The surface this binder covers is a patch of β-strands and neighbouring loops on prostatic spermine-binding protein-like, from the gerbil Meriones unguiculatus. The binder is a helical miniprotein of 91 residues.

Target sequence: MFRLEAMLSLLVLALLGTPTFSAENYYGKKVGTHFCTTAPEGKAFKGIRVYFKGRAIAGIQMKFGDDWGQIYGYQTRDTQEEELAEGESITTVFGTFNIYFNQLGFTTDRPRNILLGTYPNIQEFLEDADKPNHDFRGLCGFYVVGGFRSLSIRWGTVNGTCSN

Starting binder: MTKELLEAAREFLRTGSKEAFDILIFYVSKFSRSEELIAEMSDEEWKELSRLSDAIEKLLEKRGGNNALLDRVFIKKFKRVKRKYEKLRAQ

Predicted structure:
């Protein structure tokens, strides 16, 4: 009978902070098309584009290293973009939502803040990096034609940043 | 680094400027993530930070506007600093 011992072992490992895992927590309602962004190994997060449909976030695109990746969701004409300075890293992700996500913001390890989206909504989220040495590694989420319905923040090590 | 946090809080109260607020959020963010930095605060330094934070929250309640989300980011991060401080002092 090893279930309790295995559960306690998993809890102890989680409490000891295995460095490659982050807690998955979805904000909003998991409805529509599922996506997860991919952060290439060894490439730091360097920027984000957000595409808006009205006040709602309808699509995103992220820069890791020197390259902009694919668009998740829908590209629109109403775009806001932010890039990080060399060596700058994200420490907090925050934003607003209700049915759809409206704003996405970041604090960094510099005395500045990033806010994408002009209009707030009534629900708020704020999530710090799960460990001091973890960086922003992207998002998972769900979208419909009207916009993003759910988001989860991915944290982890860049792995290989020092080898570069 | 406690002195820098206290100075950032005082400067924001004096000026209300975006630049001072960005620096304040930067320092409170560092403390919210570091039990070591929080443990270095003396009782006197904590009392001063608490007094300044109360004054800042009153200022933020009055100003509202487009920065309301960042105001709430500060409030949440300071609450995390407070929880960690109280936990460390209860030991």
């Amino acid at each position: 009978m090893f279930r309790l011992e295995a559960m306690l072992s998993l809890l102890v490992l989680a409490l000891l902070g295995t460095p490659t895992f982050s807690a998955e927590n979805y904000y909003g309602k998991k409805v529509g098309t599922h996506f997860c962004t991919t952060a290439p190994e060894g490439k730091a997060f360097k920027g984000i584009r957000v595409y808006f449909k009205g006040r709602a976030i309808a699509g995103i695109q992220m820069k890791f290293g020197d390259d902009w990746g694919q668009i998740y969701g829908y590209q629109t004409r109403d775009t806001q973009e932010e890039e990080l300075a060399e060596g700058e890293s994200i420490t907090t992700v925050f934003g607003t939502f209700n049915i759809y996500f409206n704003q996405l913001g970041f604090t960094t390890d510099r005395p500045r803040n990033i806010l994408l989206g002009t209009y707030p909504n009534i629900q708020e989220f704020l999530e710090d990096a799960d460990k001091p040495n973890h960086d922003f590694r992207g998002l998972c989420g769900f979208y419909v034609v009207g916009g993003f319905r759910s988001l989860s923040i991915r944290w982890g090590t860049v792995n290989g940043t020092c080898s570069n | 680094m406690t002195k820098e946090l206290l100075e950032a809080a005082r400067e924001f109260l004096r000026t209300g400027s975006k630049e001072a607020f960005d620096i304040l959020i930067f320092y409170v963010s560092k403390f919210s993530r570091s039990e070591e930095l929080i443990a270095e605060m003396s009782d006197e330094e904590w009392k001063e930070l608490s007094r300044l934070s109360d004054a800042i929250e009153k200022l933020l309640e009055k100003r509202g506007g487009n920065n309301a989300l960042l105001d709430r980011v500060f409030i949440k991060k300071f609450k995390r600093v407070k929880r960690k401080y109280e936990k460390l002092r209860a030991q």

At the start, binder helix 5 lies over the strands, near target Phe94, Glu124, Leu126 and Asp128, while helix 2 meets the target loop from Asp109 to Asn113. Each step makes one or more replacements in the running best, and replaced residues always belong to the binder. All structures and effects here are predictions from a structural model, plausible but unverified by measurement.

We begin with S29D/E86K. Neither Ser29 in helix 2 nor Glu86 in helix 5 has a steady contact with the target. In comparison to the running best, the binder carrying S29D/E86K shows a predicted gain in affinity, and both replacements are carried forward. Asp29 hydrogen-bonds to target Thr91, though it sits near the like charge of target Asp128, and binder Arg33 loses its hydrogen bond to the backbone of target Pro132. Lys86 makes no steady contact. The new bond may explain the gain, but the two replacements are not separated.

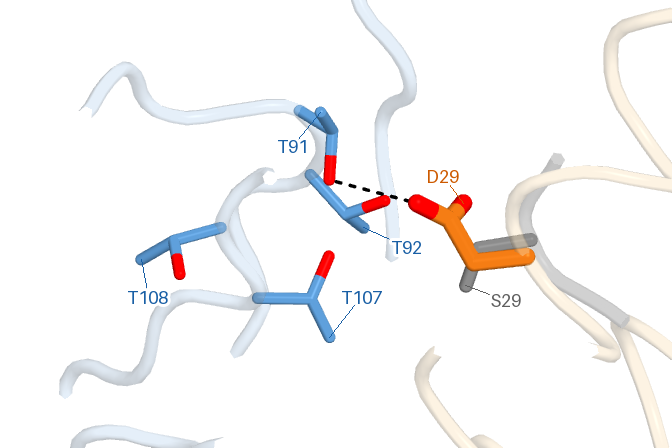
S29D beside target Thr91, Thr92, Thr107 and Thr108, with the old side chain gray, the new one orange and the target's residues blue. The close-ups each come from a single predicted structure, whose polar contacts are dashed; only those that persist from model to model count as bonds in the text.

The next step is D22N. Asp22, in helix 2, rests against target Arg112 and hydrogen-bonds to Asn113. Status of D22N: predicted affinity diminished versus the running best. Asn22 keeps the hydrogen bond but leaves Arg112. The amide is nearly the same size as the acid, so the missing negative charge beside an arginine is a likely cause.

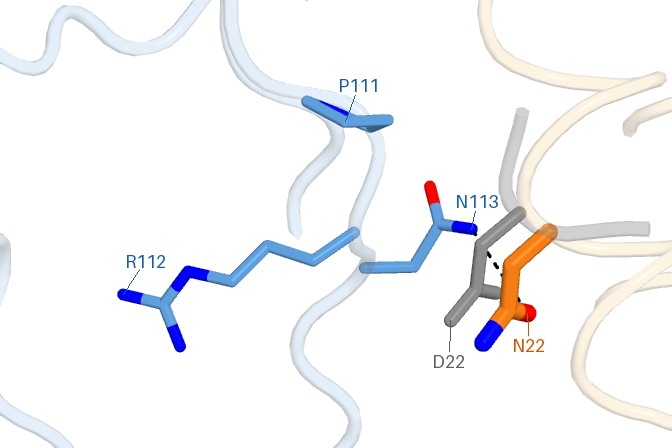
D22N near target Pro111, Arg112 and Asn113.

L70K changes a helix 5 leucine that lies against target Phe94 and Asn113. Predicted affinity for this variant goes down sharply. Lys70 touches and hydrogen-bonds to Asn113 but gives up Phe94, and binder Asp22 loses Arg112. A hydrogen bond is apparently poor payment for nonpolar contact with an aromatic ring.

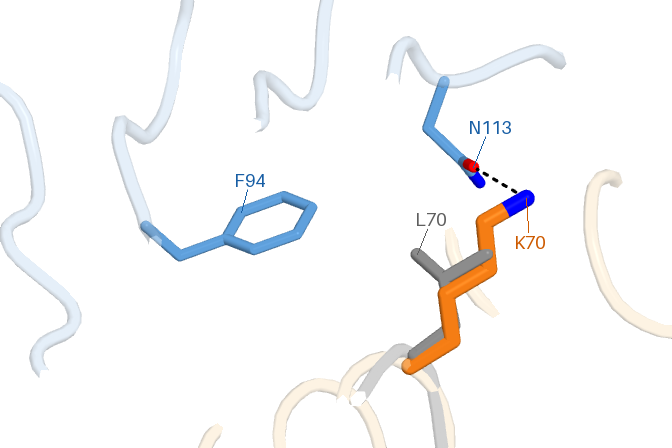
L70K with target Phe94 and Asn113.

Further along helix 5 comes K77Y. Lys77 touches and hydrogen-bonds to target Thr92 and forms a salt bridge with Asp128. Against the running best, the binder carrying K77Y shows a large loss of predicted affinity. Tyr77 keeps the hydrogen bond, but a neutral ring cannot form the salt bridge. Binder Arg33 now pairs with Asp128 and bonds to the backbone of Thr91, without rescuing the result, which suggests that the charge is best supplied from position 77.

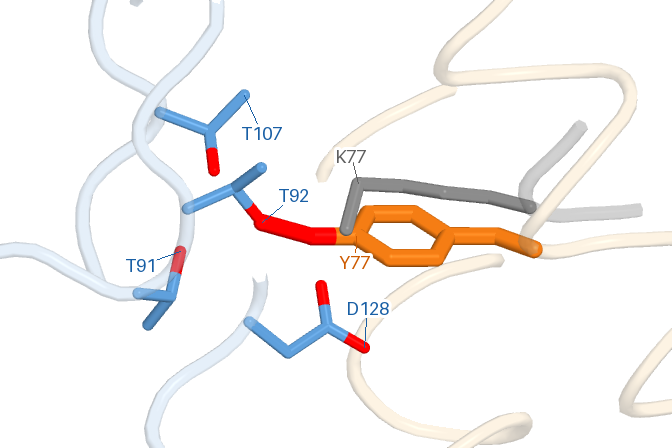
K77Y among target Thr91, Thr92, Thr107 and Asp128.

Now take F26M. Phe26, in helix 2, covers target Asp109, Arg110 and Pro111. Status of F26M: affinity predicted to be about level with the running best, which stays as it is. Met26 covers the same stretch, and binder Asp22 and Ile23 settle against Pro111. A flexible nonpolar chain seems able to stand in for the ring.

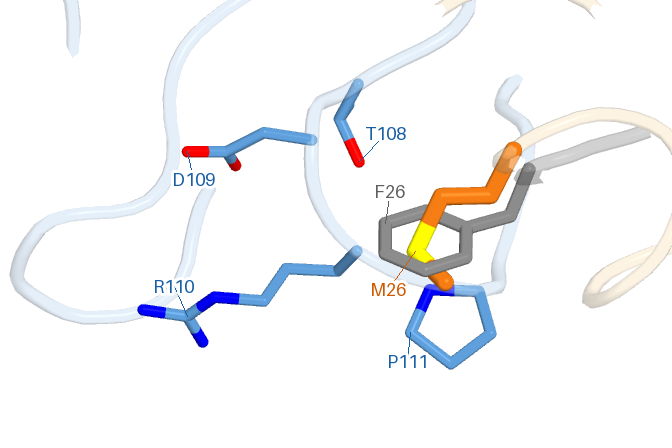
F26M against the target stretch from Thr108 to Pro111.

L69Q/R72E alters two helix 5 positions. Leu69 touches target Phe94, Gly95, Thr96, Gln103 and Glu124, while Arg72 leans on Glu124 and forms a salt bridge with it. Predicted affinity for the pair falls steeply. Gln69 retains only Phe94 and Thr96, and Glu72 sets an acid beside Glu124, which now pairs with binder Lys76. Poorer nonpolar packing and charge repulsion could each be responsible.

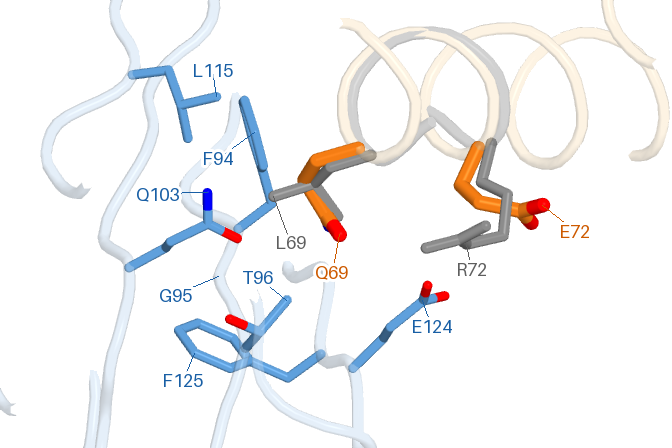
L69Q/R72E with target Phe94, Gly95, Thr96, Gln103, Leu115, Glu124 and Phe125.

F26Q returns to the phenylalanine over target Asp109, Arg110 and Pro111. Compared with the running best, the binder carrying F26Q shows a loss of predicted affinity. Gln26 reaches the same residues and even adds a hydrogen bond to the backbone of Asp109. Since methionine is tolerated, the likely preference is for nonpolar surface; an amide must shed bound water to sit here.

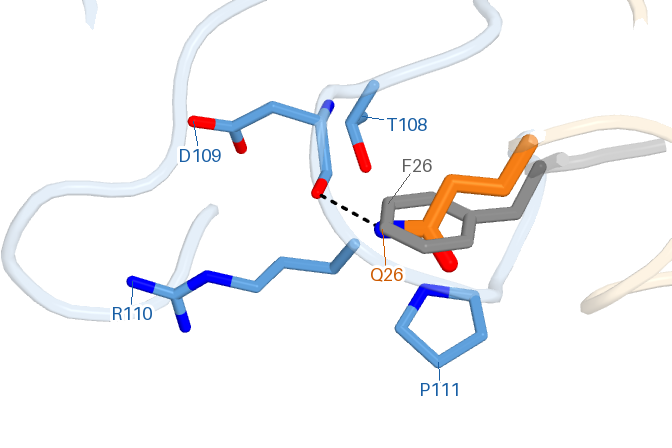
F26Q alongside target Thr108, Asp109, Arg110 and Pro111.

In D29K/R80K, the outgoing residues are Asp29, bonded to target Thr91, and Arg80 of helix 5, which forms a salt bridge with target Asp128. Status of D29K/R80K: predicted affinity greatly diminished. The model cannot place this binder reliably, so there are no new contacts to interpret. Either the charge reversal at 29 or the loss of arginine's broad guanidinium group at 80 might be the cause.

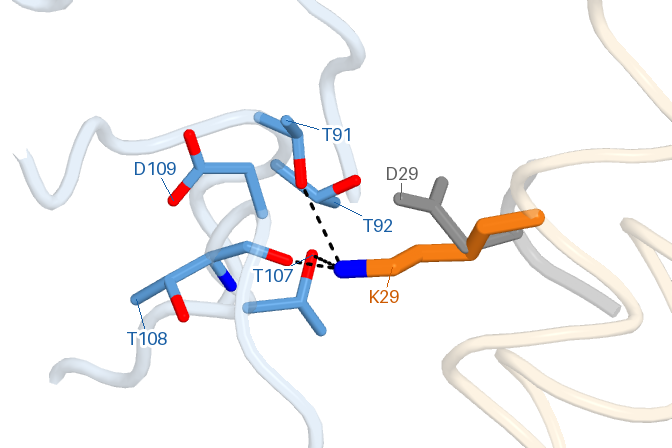
D29K near target Thr91, Thr92, Thr107, Thr108 and Asp109.

I23L concerns a helix 2 isoleucine that only grazes target Pro111. Predicted affinity stays about the same, and the replacement is not kept. Leu23 grazes Pro111 too, and at the rim of the interface the branching of the side chain probably matters little.

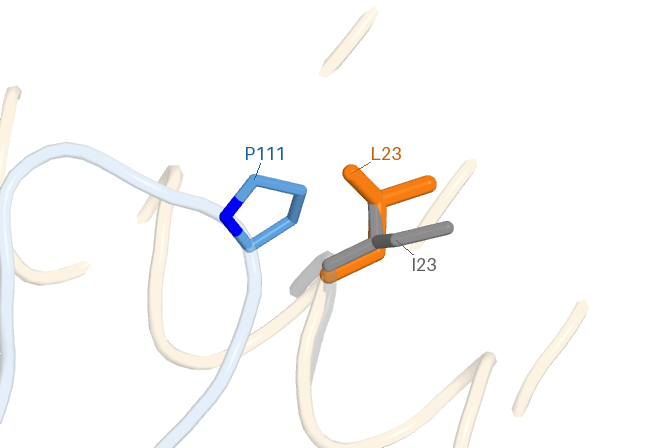
I23L next to target Pro111.

Staying in helix 2, consider I25V/D29S. Ile25 rests on target Asn113, and Asp29 has its hydrogen bond to Thr91. Relative to the running best, this binder shows a large predicted loss of affinity. The shorter Val25 just brushes Thr107 and Asn113, and Ser29 brushes Thr107 with no bond to Thr91. The result fits a useful role for Asp29, but the trimmed isoleucine may account for some or all of it.

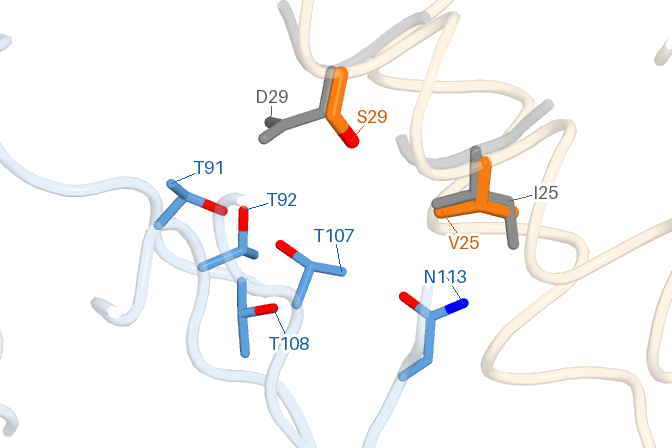
I25V/D29S with target Thr91, Thr92, Thr107, Thr108 and Asn113.

F26K/L70R puts positive charges in place of Phe26, on the target's Asp109 to Pro111 stretch, and Leu70, on Phe94 and Asn113. Status of F26K/L70R: computed affinity diminished. Lys26 loses Asp109, and Arg70 trades Phe94 for Leu115. Binder Asp22 gains Pro111 but drops its bond to Asn113, while Leu69 leaves target Gly95 and Lys76 leaves Leu126. The blame cannot be divided, though both positions have already fared poorly with polar side chains.

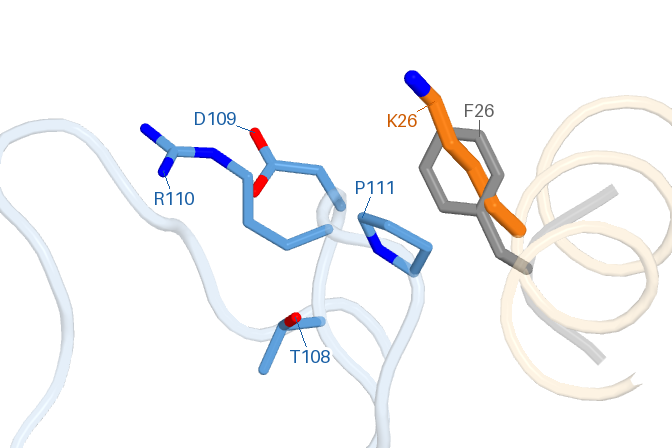
F26K facing target Thr108, Asp109, Arg110 and Pro111.

S50E/S53I replaces two serines of helix 4, neither in steady contact with the target. Predicted affinity is essentially unchanged, and the serines stay. Glu50 and Ile53 also remain clear of the target, which presumably explains the indifference.

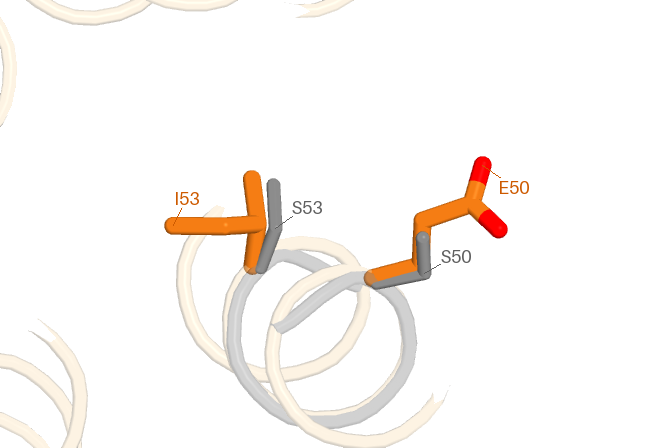
S50E/S53I, with no target residue close enough to draw.

R72S replaces the arginine that lies against target Glu124 and forms a salt bridge with it. In comparison to the running best, the binder carrying R72S shows a gain in predicted affinity, and Ser72 is carried forward. Serine hydrogen-bonds to Glu124, while binder Lys76 takes up the salt bridge. Perhaps a short hydroxyl serves this glutamate at less cost than pinning down a long, flexible arginine.

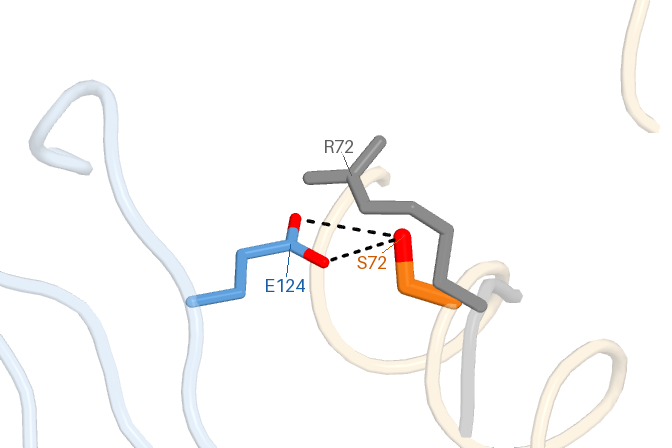
R72S beside target Glu124.

L69V shortens the leucine that touches target Phe94, Gly95, Thr96, Gln103 and Glu124. Status of L69V: predicted affinity improved, so this becomes the running best. Val69 exchanges Gln103 for Leu115 and keeps the rest. Binder Asn66, in the preceding loop, now hydrogen-bonds through its backbone to target Gln103, bonds to the backbone of Thr118 and rests on Pro120. A smaller side chain that is still nonpolar may let this loop settle closer. The Lys76 salt bridge to Glu124 disappears, so it seems dispensable.

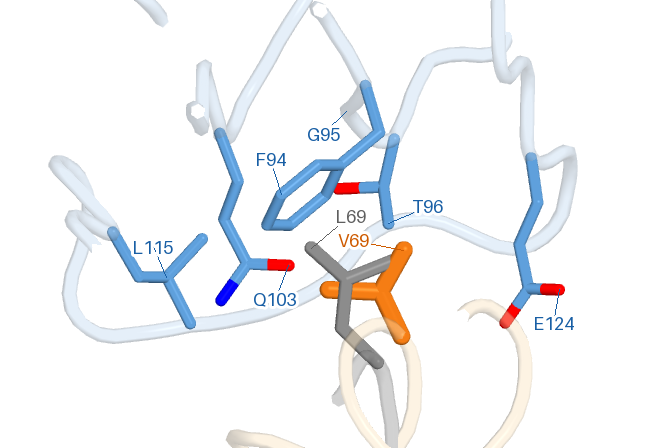
L69V among target Phe94, Gly95, Thr96, Gln103, Leu115 and Glu124.

D22S revisits the aspartate that touches target Arg112 and bonds to Asn113. Predicted affinity for the D22S variant goes down. Like asparagine, serine keeps the hydrogen bond and loses Arg112; binder Asn67 also parts from target Leu115. Two neutral replacements now agree, strengthening the inference that the carboxylate matters.

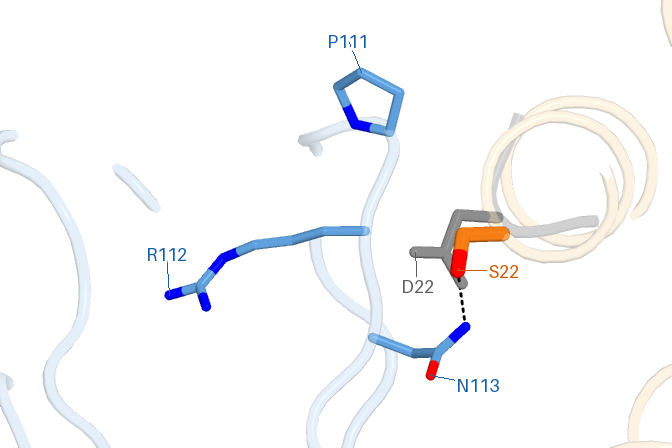
D22S near target Pro111, Arg112 and Asn113.

A68D changes a helix 5 alanine in glancing contact with target Glu124. Against the running best, this binder shows a predicted loss of affinity. Asp68 has no steady contact, and binder Asn66 loses its hold on Gln103, Thr118 and Pro120, although Lys76 pairs with Glu124 again. An acid near Glu124 may be repelled enough to unseat the loop.

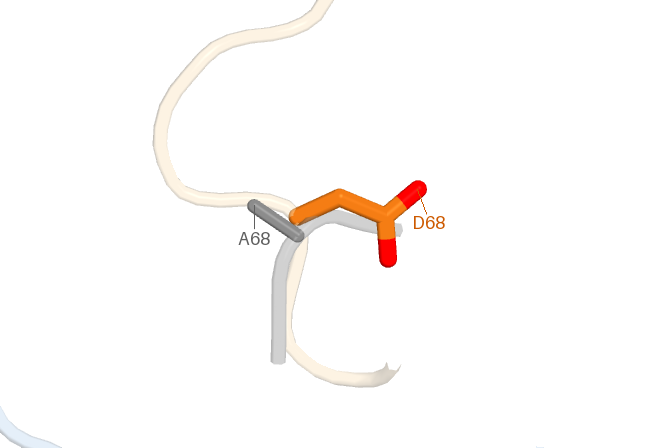
A68D, with no target residue near enough to be shown.

S72T adds a methyl group to the serine that hydrogen-bonds to target Glu124. Status of S72T: predicted affinity diminished. Thr72 keeps the bond and also presses against Glu124, so lost contacts do not explain the drop. Arginine and glutamate pressed there too, which hints that bulk is unwelcome.

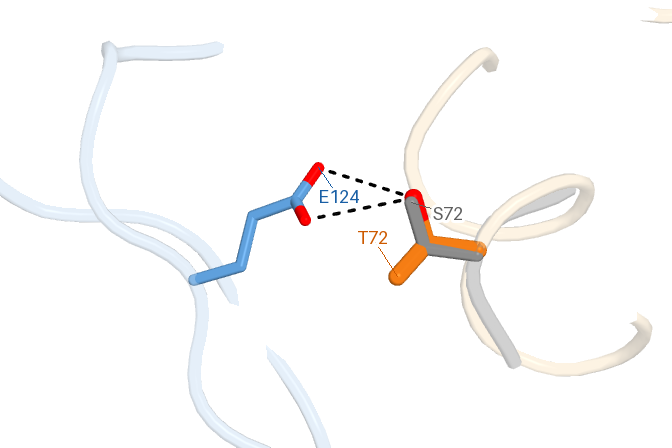
S72T beside target Glu124.

L70H puts an imidazole in place of the leucine against target Phe94 and Asn113. Predicted affinity goes down a long way. His70 keeps both neighbours and adds Leu115, but binder Asn66 lets go of Gln103, Thr118 and Pro120. Merely touching Phe94 is evidently not enough: taken with lysine and arginine, histidine suggests that this site needs leucine's nonpolar character or its shape.

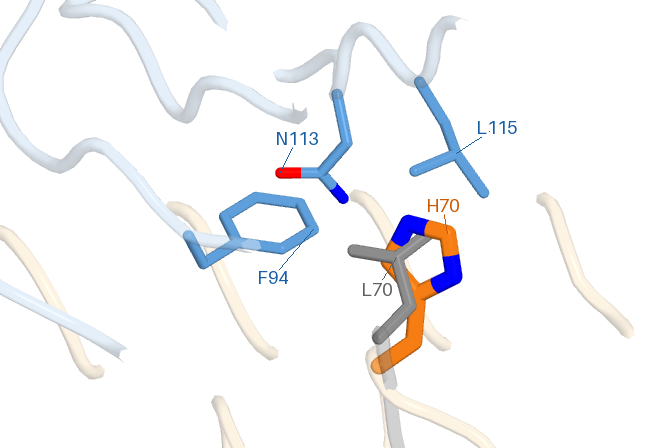
L70H with target Phe94, Asn113 and Leu115.

The best design overall carries S29D/L69V/R72S/E86K. Its predicted affinity is far above that of the start, and its interface is modelled with confidence.

Final binder: MTKELLEAAREFLRTGSKEAFDILIFYVDKFSRSEELIAEMSDEEWKELSRLSDAIEKLLEKRGGNNAVLDSVFIKKFKRVKRKYKKLRAQ

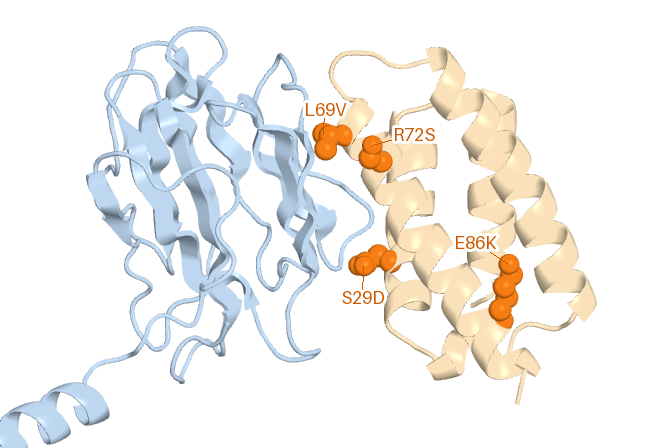
The whole final complex, with the target pale blue, the binder pale orange and side chains that differ from the start as orange spheres.

What does this target want? The predictions favor a nonpolar centre over its Phe94, with valine at binder position 69 and leucine at 70, and room for Asn66 to reach target Gln103, Thr118 and Pro120. Binder Val73 adjoins this centre but is never varied. Beside target Glu124 they favor a small serine at 72, and alanine over aspartate at 68. At target Asp128 they favor lysine at 77; Arg80 also pairs with that acid, though it is never changed alone.

On helix 2, the predictions favor aspartate at 22 beside target Arg112 and Asn113, and phenylalanine or methionine at 26 over the loop. Ile25 and Asp29 are worth keeping, on evidence from paired replacements only. Positions 23, 50 and 53 tolerate the changes tried. The things to avoid are polar or charged side chains at 26, 69 and 70, acids near Glu124, and neutral side chains at 22 and 77, even when they offer a hydrogen bond.